Q: The target is a RimJ/RimL family protein N-acetyltransferase from Sphingobacteriaceae: MAIQLETDRLILKQFSEEDAAYLFELNNDPDVTRYVGEGAYKSIDDVRNFIKNYNQYEQYAQGRLNMFNKQTGEYIGWCGLKYLADKNYSDLGYRLLKRHWGKGYATEAAIACLDYGFKVLNLDKIIGTAMKENTASINVFKKLGLKYSHDNDCGEQPGVVYVITKENWGM

The starting minibinder is: MLELRFQRATFRSARRQIANGLPSDEAMEATRELDRTNFRIIARRLRDGADEETDERDARELVRAADEAVARILERRRR

Backbone model:
């Protein structure tokens, strides 16, 4: 079996080709992708190919995890870690369907992902990046205890990097 | 998860010993190699499950990787 995390309301599990239509909808909503540099997928088959070639789980015991409501099975979005091998640390990210915004799901899932990263993977630190104008994402970082580290442009857009360490997470 | 406690302590001790010396490309690479072994072991345990036999195998592999990484760095620092 694969990476699976559980929270009060959520089951987090690996991308699966069977769920490709959910990821297609998520990434093809311009409101969802407003602050990300990814283009829309051309087809659900392109999503299946992305999932098939997604190697974060096997190589690093990390990766983005689909979020499902535990009681209803409804797809909410994804949250997870991405190992940056050239830097030897990990990035926390999340993306939710617009109808599920404002309900605390991102924070709830991210807590589980940070616990997994610090306690199971023994990571020293995890970062979060966002465009400066993406105040919703930055507020989630702050609620999780991530601290401002430095500016770092996201392409041509002003961006920020927030950081949390193993020591600070144990607080 | 109890079986991972010993493996985790050994892993952390090795990373700490590597970090206590002067920074170097060798120390950074040794840390990466040790981390990759740790992640591969964890991924395999998540995929395949764990039992007494795999716990013993995984513990030996992680301890061996940790001991080798530390020994290599200590040997280089003596020169």

A: All structures and effects discussed here come from computation, and none from experimental measurement.

Q: What do Glu3Pro and Ile42Leu do together? Binder Glu3, in the first helix, has no lasting target contact, while Ile42, in the second, rests against target Ala61, Val120 and Leu121.

A: This variant scores far below the starting design, which stays the parent. No reliable complex is predicted. Proline may disturb the helix and leucine may fit poorly, but the pair cannot separate these effects.

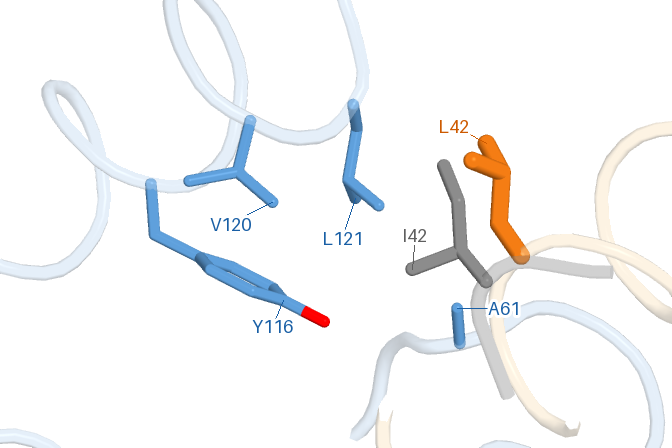
Ile42Leu with target Ala61, Tyr116, Val120 and Leu121, showing the old side chain in gray, the new in orange and target residues in blue. In every panel, a dashed line is a polar contact in that particular model; the text follows the consensus of the predictions, so the two can differ.

Q: And Ile42Phe alone, against those same hydrophobic residues?

A: It ranks lower and is dropped. Its placement on the target is uncertain; plausibly, a rigid ring is hard to accommodate where isoleucine sat.

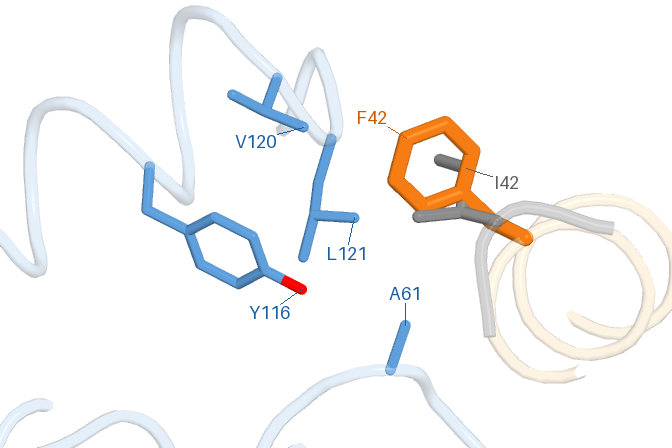
Ile42Phe beside target Ala61, Tyr116, Val120 and Leu121.

Q: Binder Phe39, in the second helix, lies against target Tyr60, Tyr83, Leu121 and Leu123. What about Phe39Ala?

A: The mutation is computed to be strongly unfavorable, so phenylalanine stays. No dependable binding arrangement emerges, probably because a methyl group cannot cover the aromatic and aliphatic surface that the ring did.

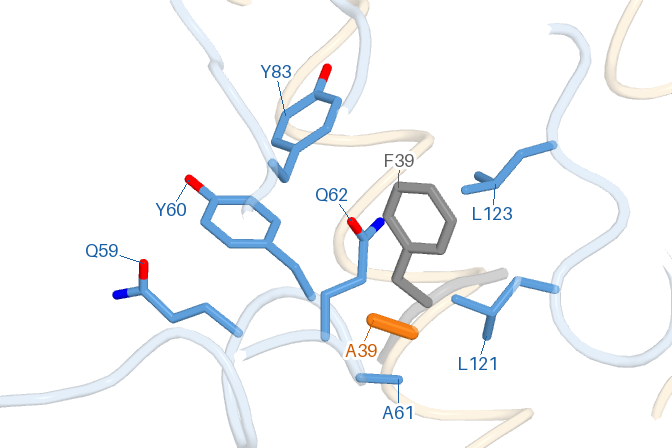
Phe39Ala with target residues including Tyr60, Tyr83, Leu121 and Leu123.

Q: How do Arg32Met and Leu46Asn fare? In the binder's second helix, Arg32 leans on target Asn88, and Leu46 grazes target Met1, Ala2, Ile3 and Tyr116.

A: They score below the parent and are discarded. The complex cannot be modelled with confidence. Methionine removes a polar group near an amide, and asparagine adds one near hydrophobic side chains; either could be responsible.

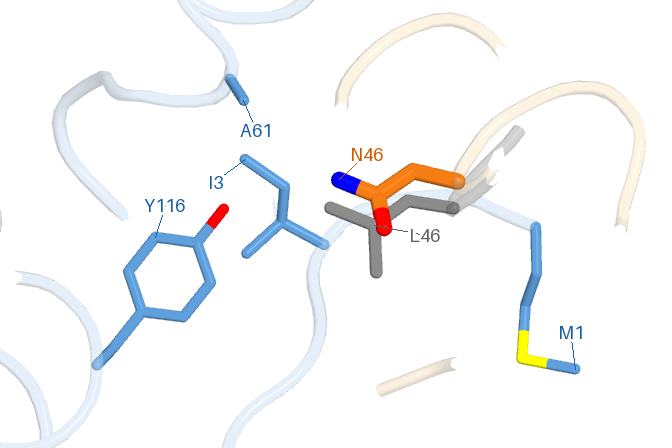
Leu46Asn near target Met1, Ile3, Ala61 and Tyr116.

Q: What about Ala19Glu with Arg40Lys? Ala19, in the binder's first helix, makes no consistent target contact, and Arg40, in the second, only brushes target Gln59.

A: The variant ranks higher and becomes the parent. Glu19 stays clear of the target and Lys40 still just brushes Gln59, so their own contacts do not explain the gain. Elsewhere, binder Arg36 acquires a hydrogen bond to the backbone of target Ala85, which may contribute.

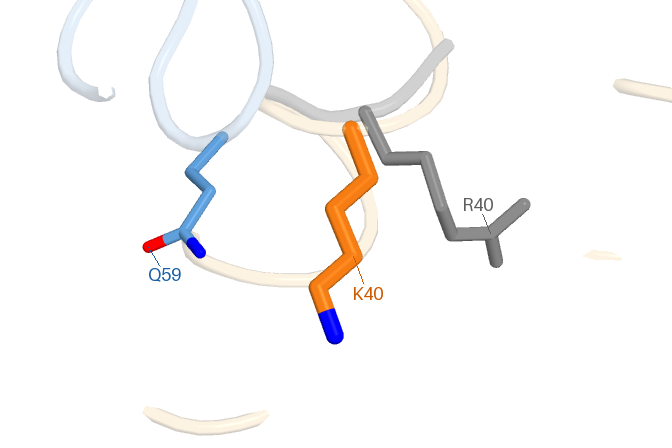
Arg40Lys next to target Gln59.

Q: In this parent, binder Arg8 in the first helix skims target Lys119, Val120 and Asn122, while Ile42 sits against target Ala61 and Leu121. What follows from Arg8Tyr plus Ile42Phe?

A: The pair scores far below the parent and is set aside, with no trustworthy model of the complex. Phe42 was already unfavorable alone, so tyrosine cannot be judged separately.

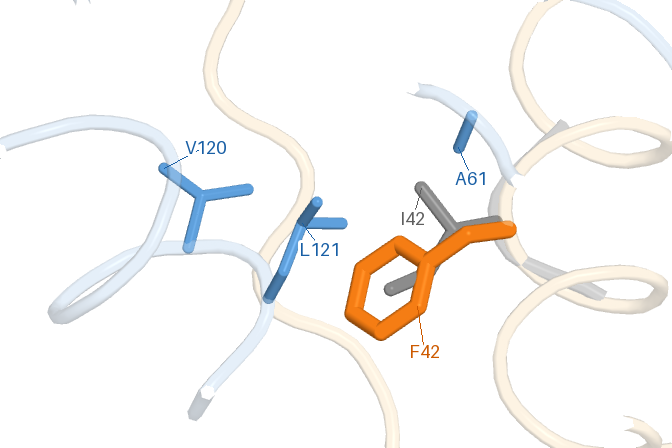
Ile42Phe with target Ala61, Val120 and Leu121.

Q: And Ile42Leu by itself, at that contact with target Ala61 and Leu121?

A: It ranks much lower, and isoleucine is retained. The prediction finds no convincing placement. Since these side chains are isomers, shape is the likely issue: leucine branches farther from the backbone and may put bulk where it fits badly.

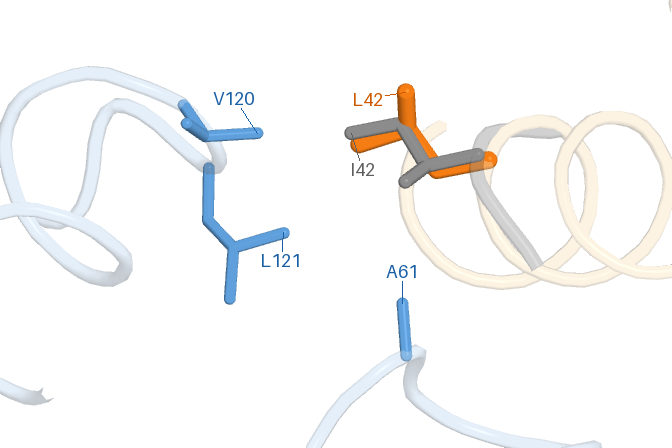
Ile42Leu against target Ala61, Val120 and Leu121.

Q: Binder Asp35, in the second helix, sits near target Asp124, another negative charge. What does Asp35Arg do?

A: It scores about level with the parent and is not adopted. Arg35 forms a salt bridge with Asp124 and a hydrogen bond to the target's Asn122 backbone, and binder Leu4 settles on target Val120. However, binder Arg36 loses its hydrogen bond to target Tyr83, perhaps offsetting those gains.

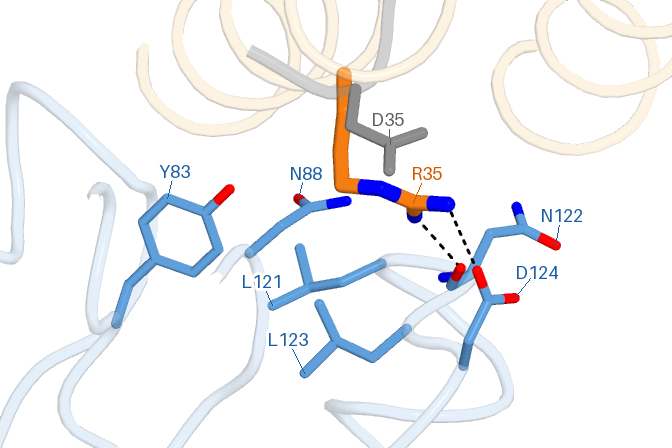
Asp35Arg with target residues including Tyr83, Asn122 and Asp124.

Q: What about Leu4Glu and Arg8Glu in the binder's first helix? Leu4 lightly touches target Val120, and Arg8 skims target Lys119, Val120 and Asn122.

A: The ranking hardly moves, and the parent stands. Neither glutamate holds a target contact. Binder Lys40 now rests on target Gln59, and binder Asp35 is no longer close to target Asp124. The original light contacts may contribute little, or these shifts may compensate for them.

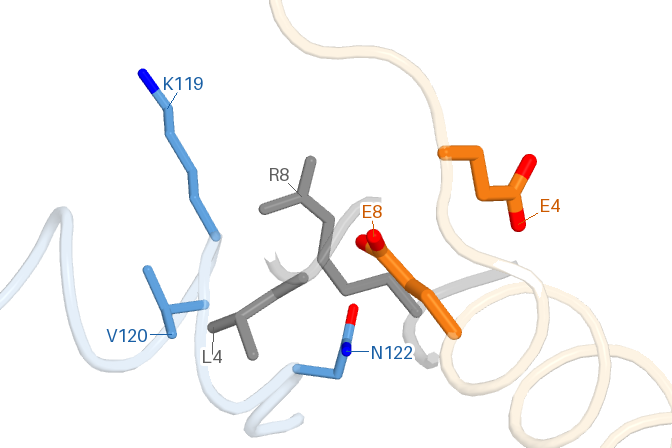
Arg8Glu and Leu4Glu near target Lys119, Val120 and Asn122.

Q: Suppose the binder takes Arg8Ser with Arg32Gln, replacing the arginine that skims target Lys119, Val120 and Asn122 and the one leaning on target Asn88?

A: That combination is computed to be favorable and is carried forward. Ser8 hydrogen-bonds to Asn122, Gln32 keeps the contact with Asn88, and binder Leu4 packs against target Val120. A small polar residue may let the first helix sit closer, though neither mutation can take sole credit.

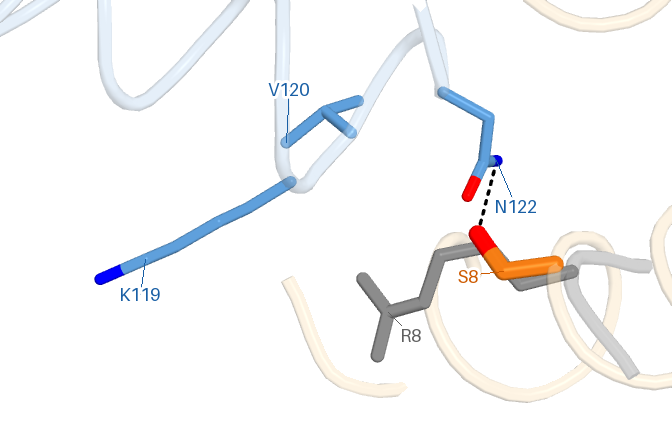
Arg8Ser beside target Lys119, Val120 and Asn122.

Q: In the binder's second helix, Arg36 hydrogen-bonds to target Tyr83 and the Ala85 backbone, and Ala43 nestles against target Glu58 and Ala61. How do Arg36Ile and Ala43Ser compare?

A: They score much the same as the parent and are not kept. Ile36 lies against target Tyr60 and Tyr83. Ser43 retains alanine's contacts and adds hydrogen bonds to the backbone of target Tyr57 and Glu58. Binder Gln32 takes over the bonds Arg36 made, and Lys40 meets target Gln59. This looks like an even trade, since new hydrogen bonds must also repay the cost of displacing water.

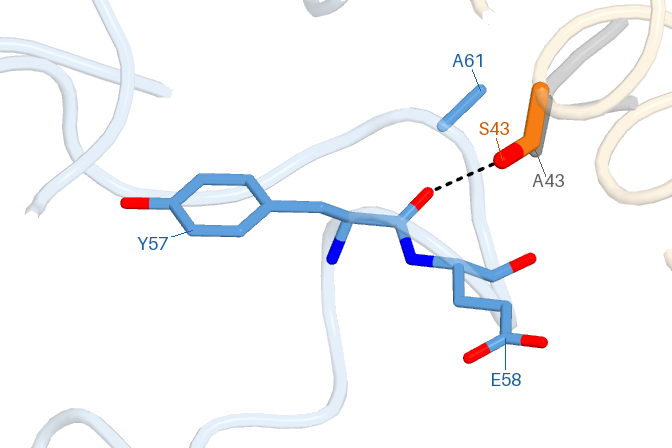
Ala43Ser with target Tyr57, Glu58 and Ala61.

Q: The binder's own Met1, ahead of its first helix, grazes target Val120. What is the effect of Met1Gln?

A: It is computed to be roughly neutral, so methionine remains. Gln1 has no persistent target contact, suggesting that this glancing touch matters little in the current parent.

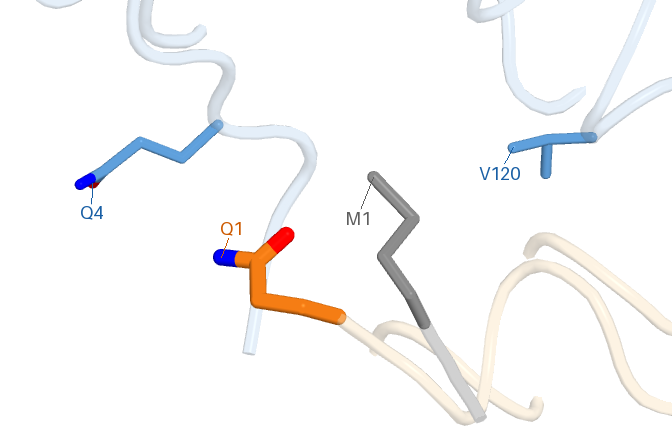
Binder Met1Gln near target Gln4 and Val120.

Q: Binder Asp35 still lies near target Asp124. What does Asp35Arg do in the parent carrying Ser8 and Gln32?

A: Here it scores above the parent and is adopted. As before, Arg35 pairs with Asp124 and bonds to the target's Asn122 backbone, while binder Arg36 loses its bond to target Tyr83. Those contacts do not explain the different outcome. Possibly, replacing repulsion with attraction pays off only once Arg8 and Arg32 are gone and the binder's face is less crowded with positive charge.

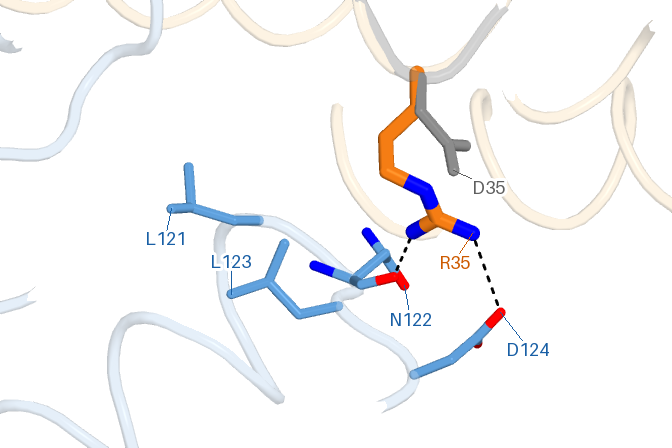
Asp35Arg with target Leu121, Asn122, Leu123 and Asp124.

Q: Binder Gln32 rests on target Asn88. What about shortening it with Gln32Asn?

A: The variant ranks higher and takes over as parent. Asn32 rests on Asn88 too, so the contacts offer no clear explanation. A shorter amide might give up less freedom of movement in making that contact.

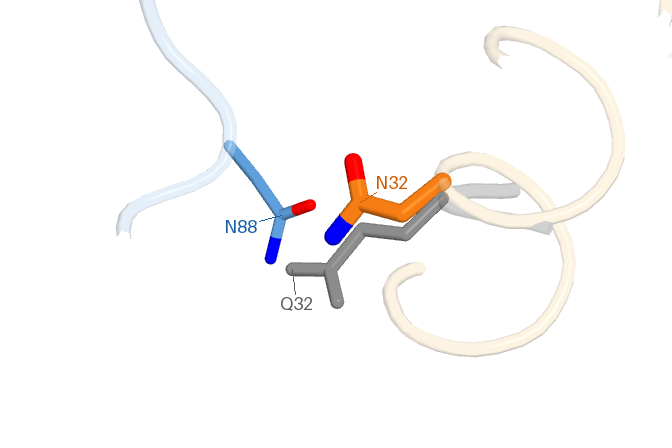
Gln32Asn next to target Asn88.

Q: And Ile42Met, where the binder's isoleucine packs against target Ala61 and Leu121?

A: This mutation is computed to be favorable and joins the parent. Met42 touches Ala61, Val120 and Leu121 only lightly. Binder Phe39 loses its packing with Leu121, as does Ala43 with Ala61, but the binder's N-terminal end gains: Met1 meets target Ile3, Leu4 meets target Tyr116, and Ser8 bonds to the Val120 backbone. A flexible, unbranched chain may let the helices settle in a way that leucine and phenylalanine cannot.

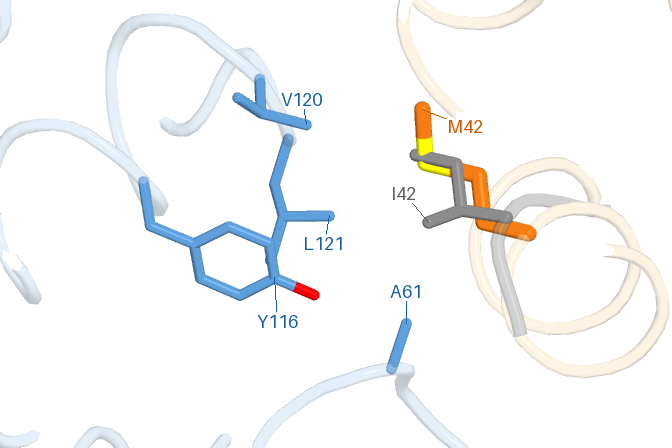
Ile42Met beside target Ala61, Tyr116, Val120 and Leu121.

Q: What about Glu3Lys with Phe39Met? Binder Glu3 just reaches target Met1, and Phe39 lies against target Tyr60, Tyr83 and Leu123.

A: The variant scores far below the parent and is rejected. Lys3 keeps the faint contact, while Met39 holds the tyrosines but loses Leu123. Binder Arg35 now touches Leu123 and Ala43 regains target Ala61, but Leu4 leaves target Tyr116 and Arg12 loses its bond to the target's Lys119 backbone. Given the Phe39Ala result, losing the ring is the likelier cause, although Lys3 may contribute.

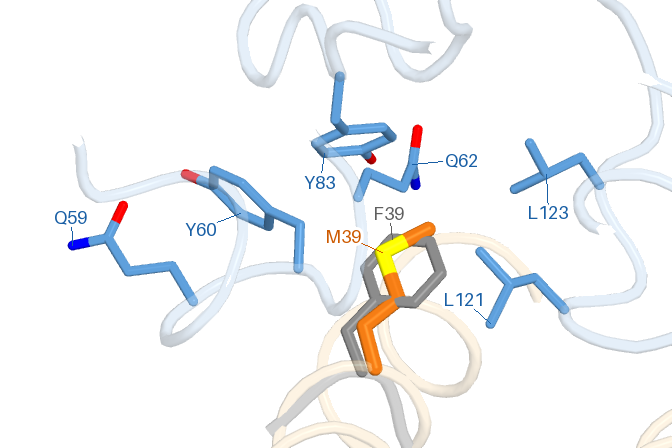
Phe39Met with target residues including Tyr60, Tyr83 and Leu123.

Q: Which design is best overall?

A: The parent carrying Arg8Ser, Ala19Glu, Arg32Asn, Asp35Arg, Arg40Lys and Ile42Met ranks far above the start, and its interface is predicted with confidence.

Its sequence is: MLELRFQSATFRSARRQIENGLPSDEAMEATNELRRTNFKIMARRLRDGADEETDERDARELVRAADEAVARILERRRR

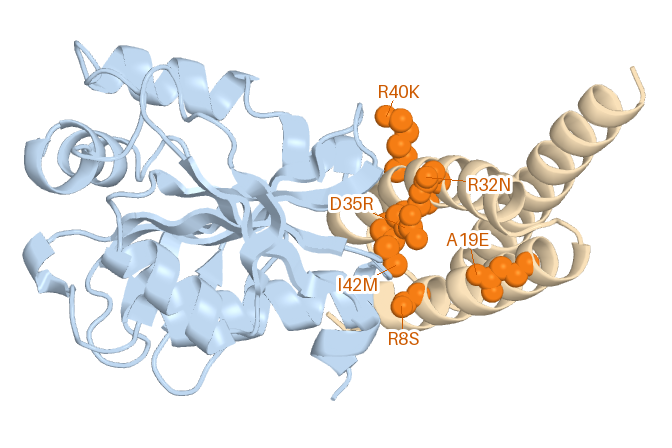
The whole final complex, with the target pale blue, the binder pale orange and side chains that differ from the start as orange spheres.

Q: What does this target want from a binder?

A: The predictions favor an aromatic ring at binder position 39, against target Tyr60, Tyr83 and Leu123. At position 42, near target Ala61, Val120 and Leu121, they favor flexible methionine, with isoleucine next.

Around this hydrophobic center, they favor polar partners: a short amide at 32 against target Asn88, and arginine at 35 facing target Asp124, though that arginine helps only in the parent with Ser8 and Gln32. Serine at 8, introduced as part of a pair, bonds to target Asn122 and the nearby backbone. Binder Phe11 and Arg12 also engage Asn122, and Arg15 pairs with Asp124, but these three are never varied. Binder Met1, Leu4 and Leu46 cover the target's Ile3, Tyr116 and Val120 patch, although positions 1 and 4 tolerate polar replacements in earlier parents, as do 36 and 43 a joint swap to isoleucine and serine.

The predictions argue most clearly against removing the ring at 39 and against leucine or phenylalanine at 42. Proline or lysine at 3, tyrosine at 8, methionine at 32 and asparagine at 46 appear only in unfavorable pairs, so their individual effects remain uncertain.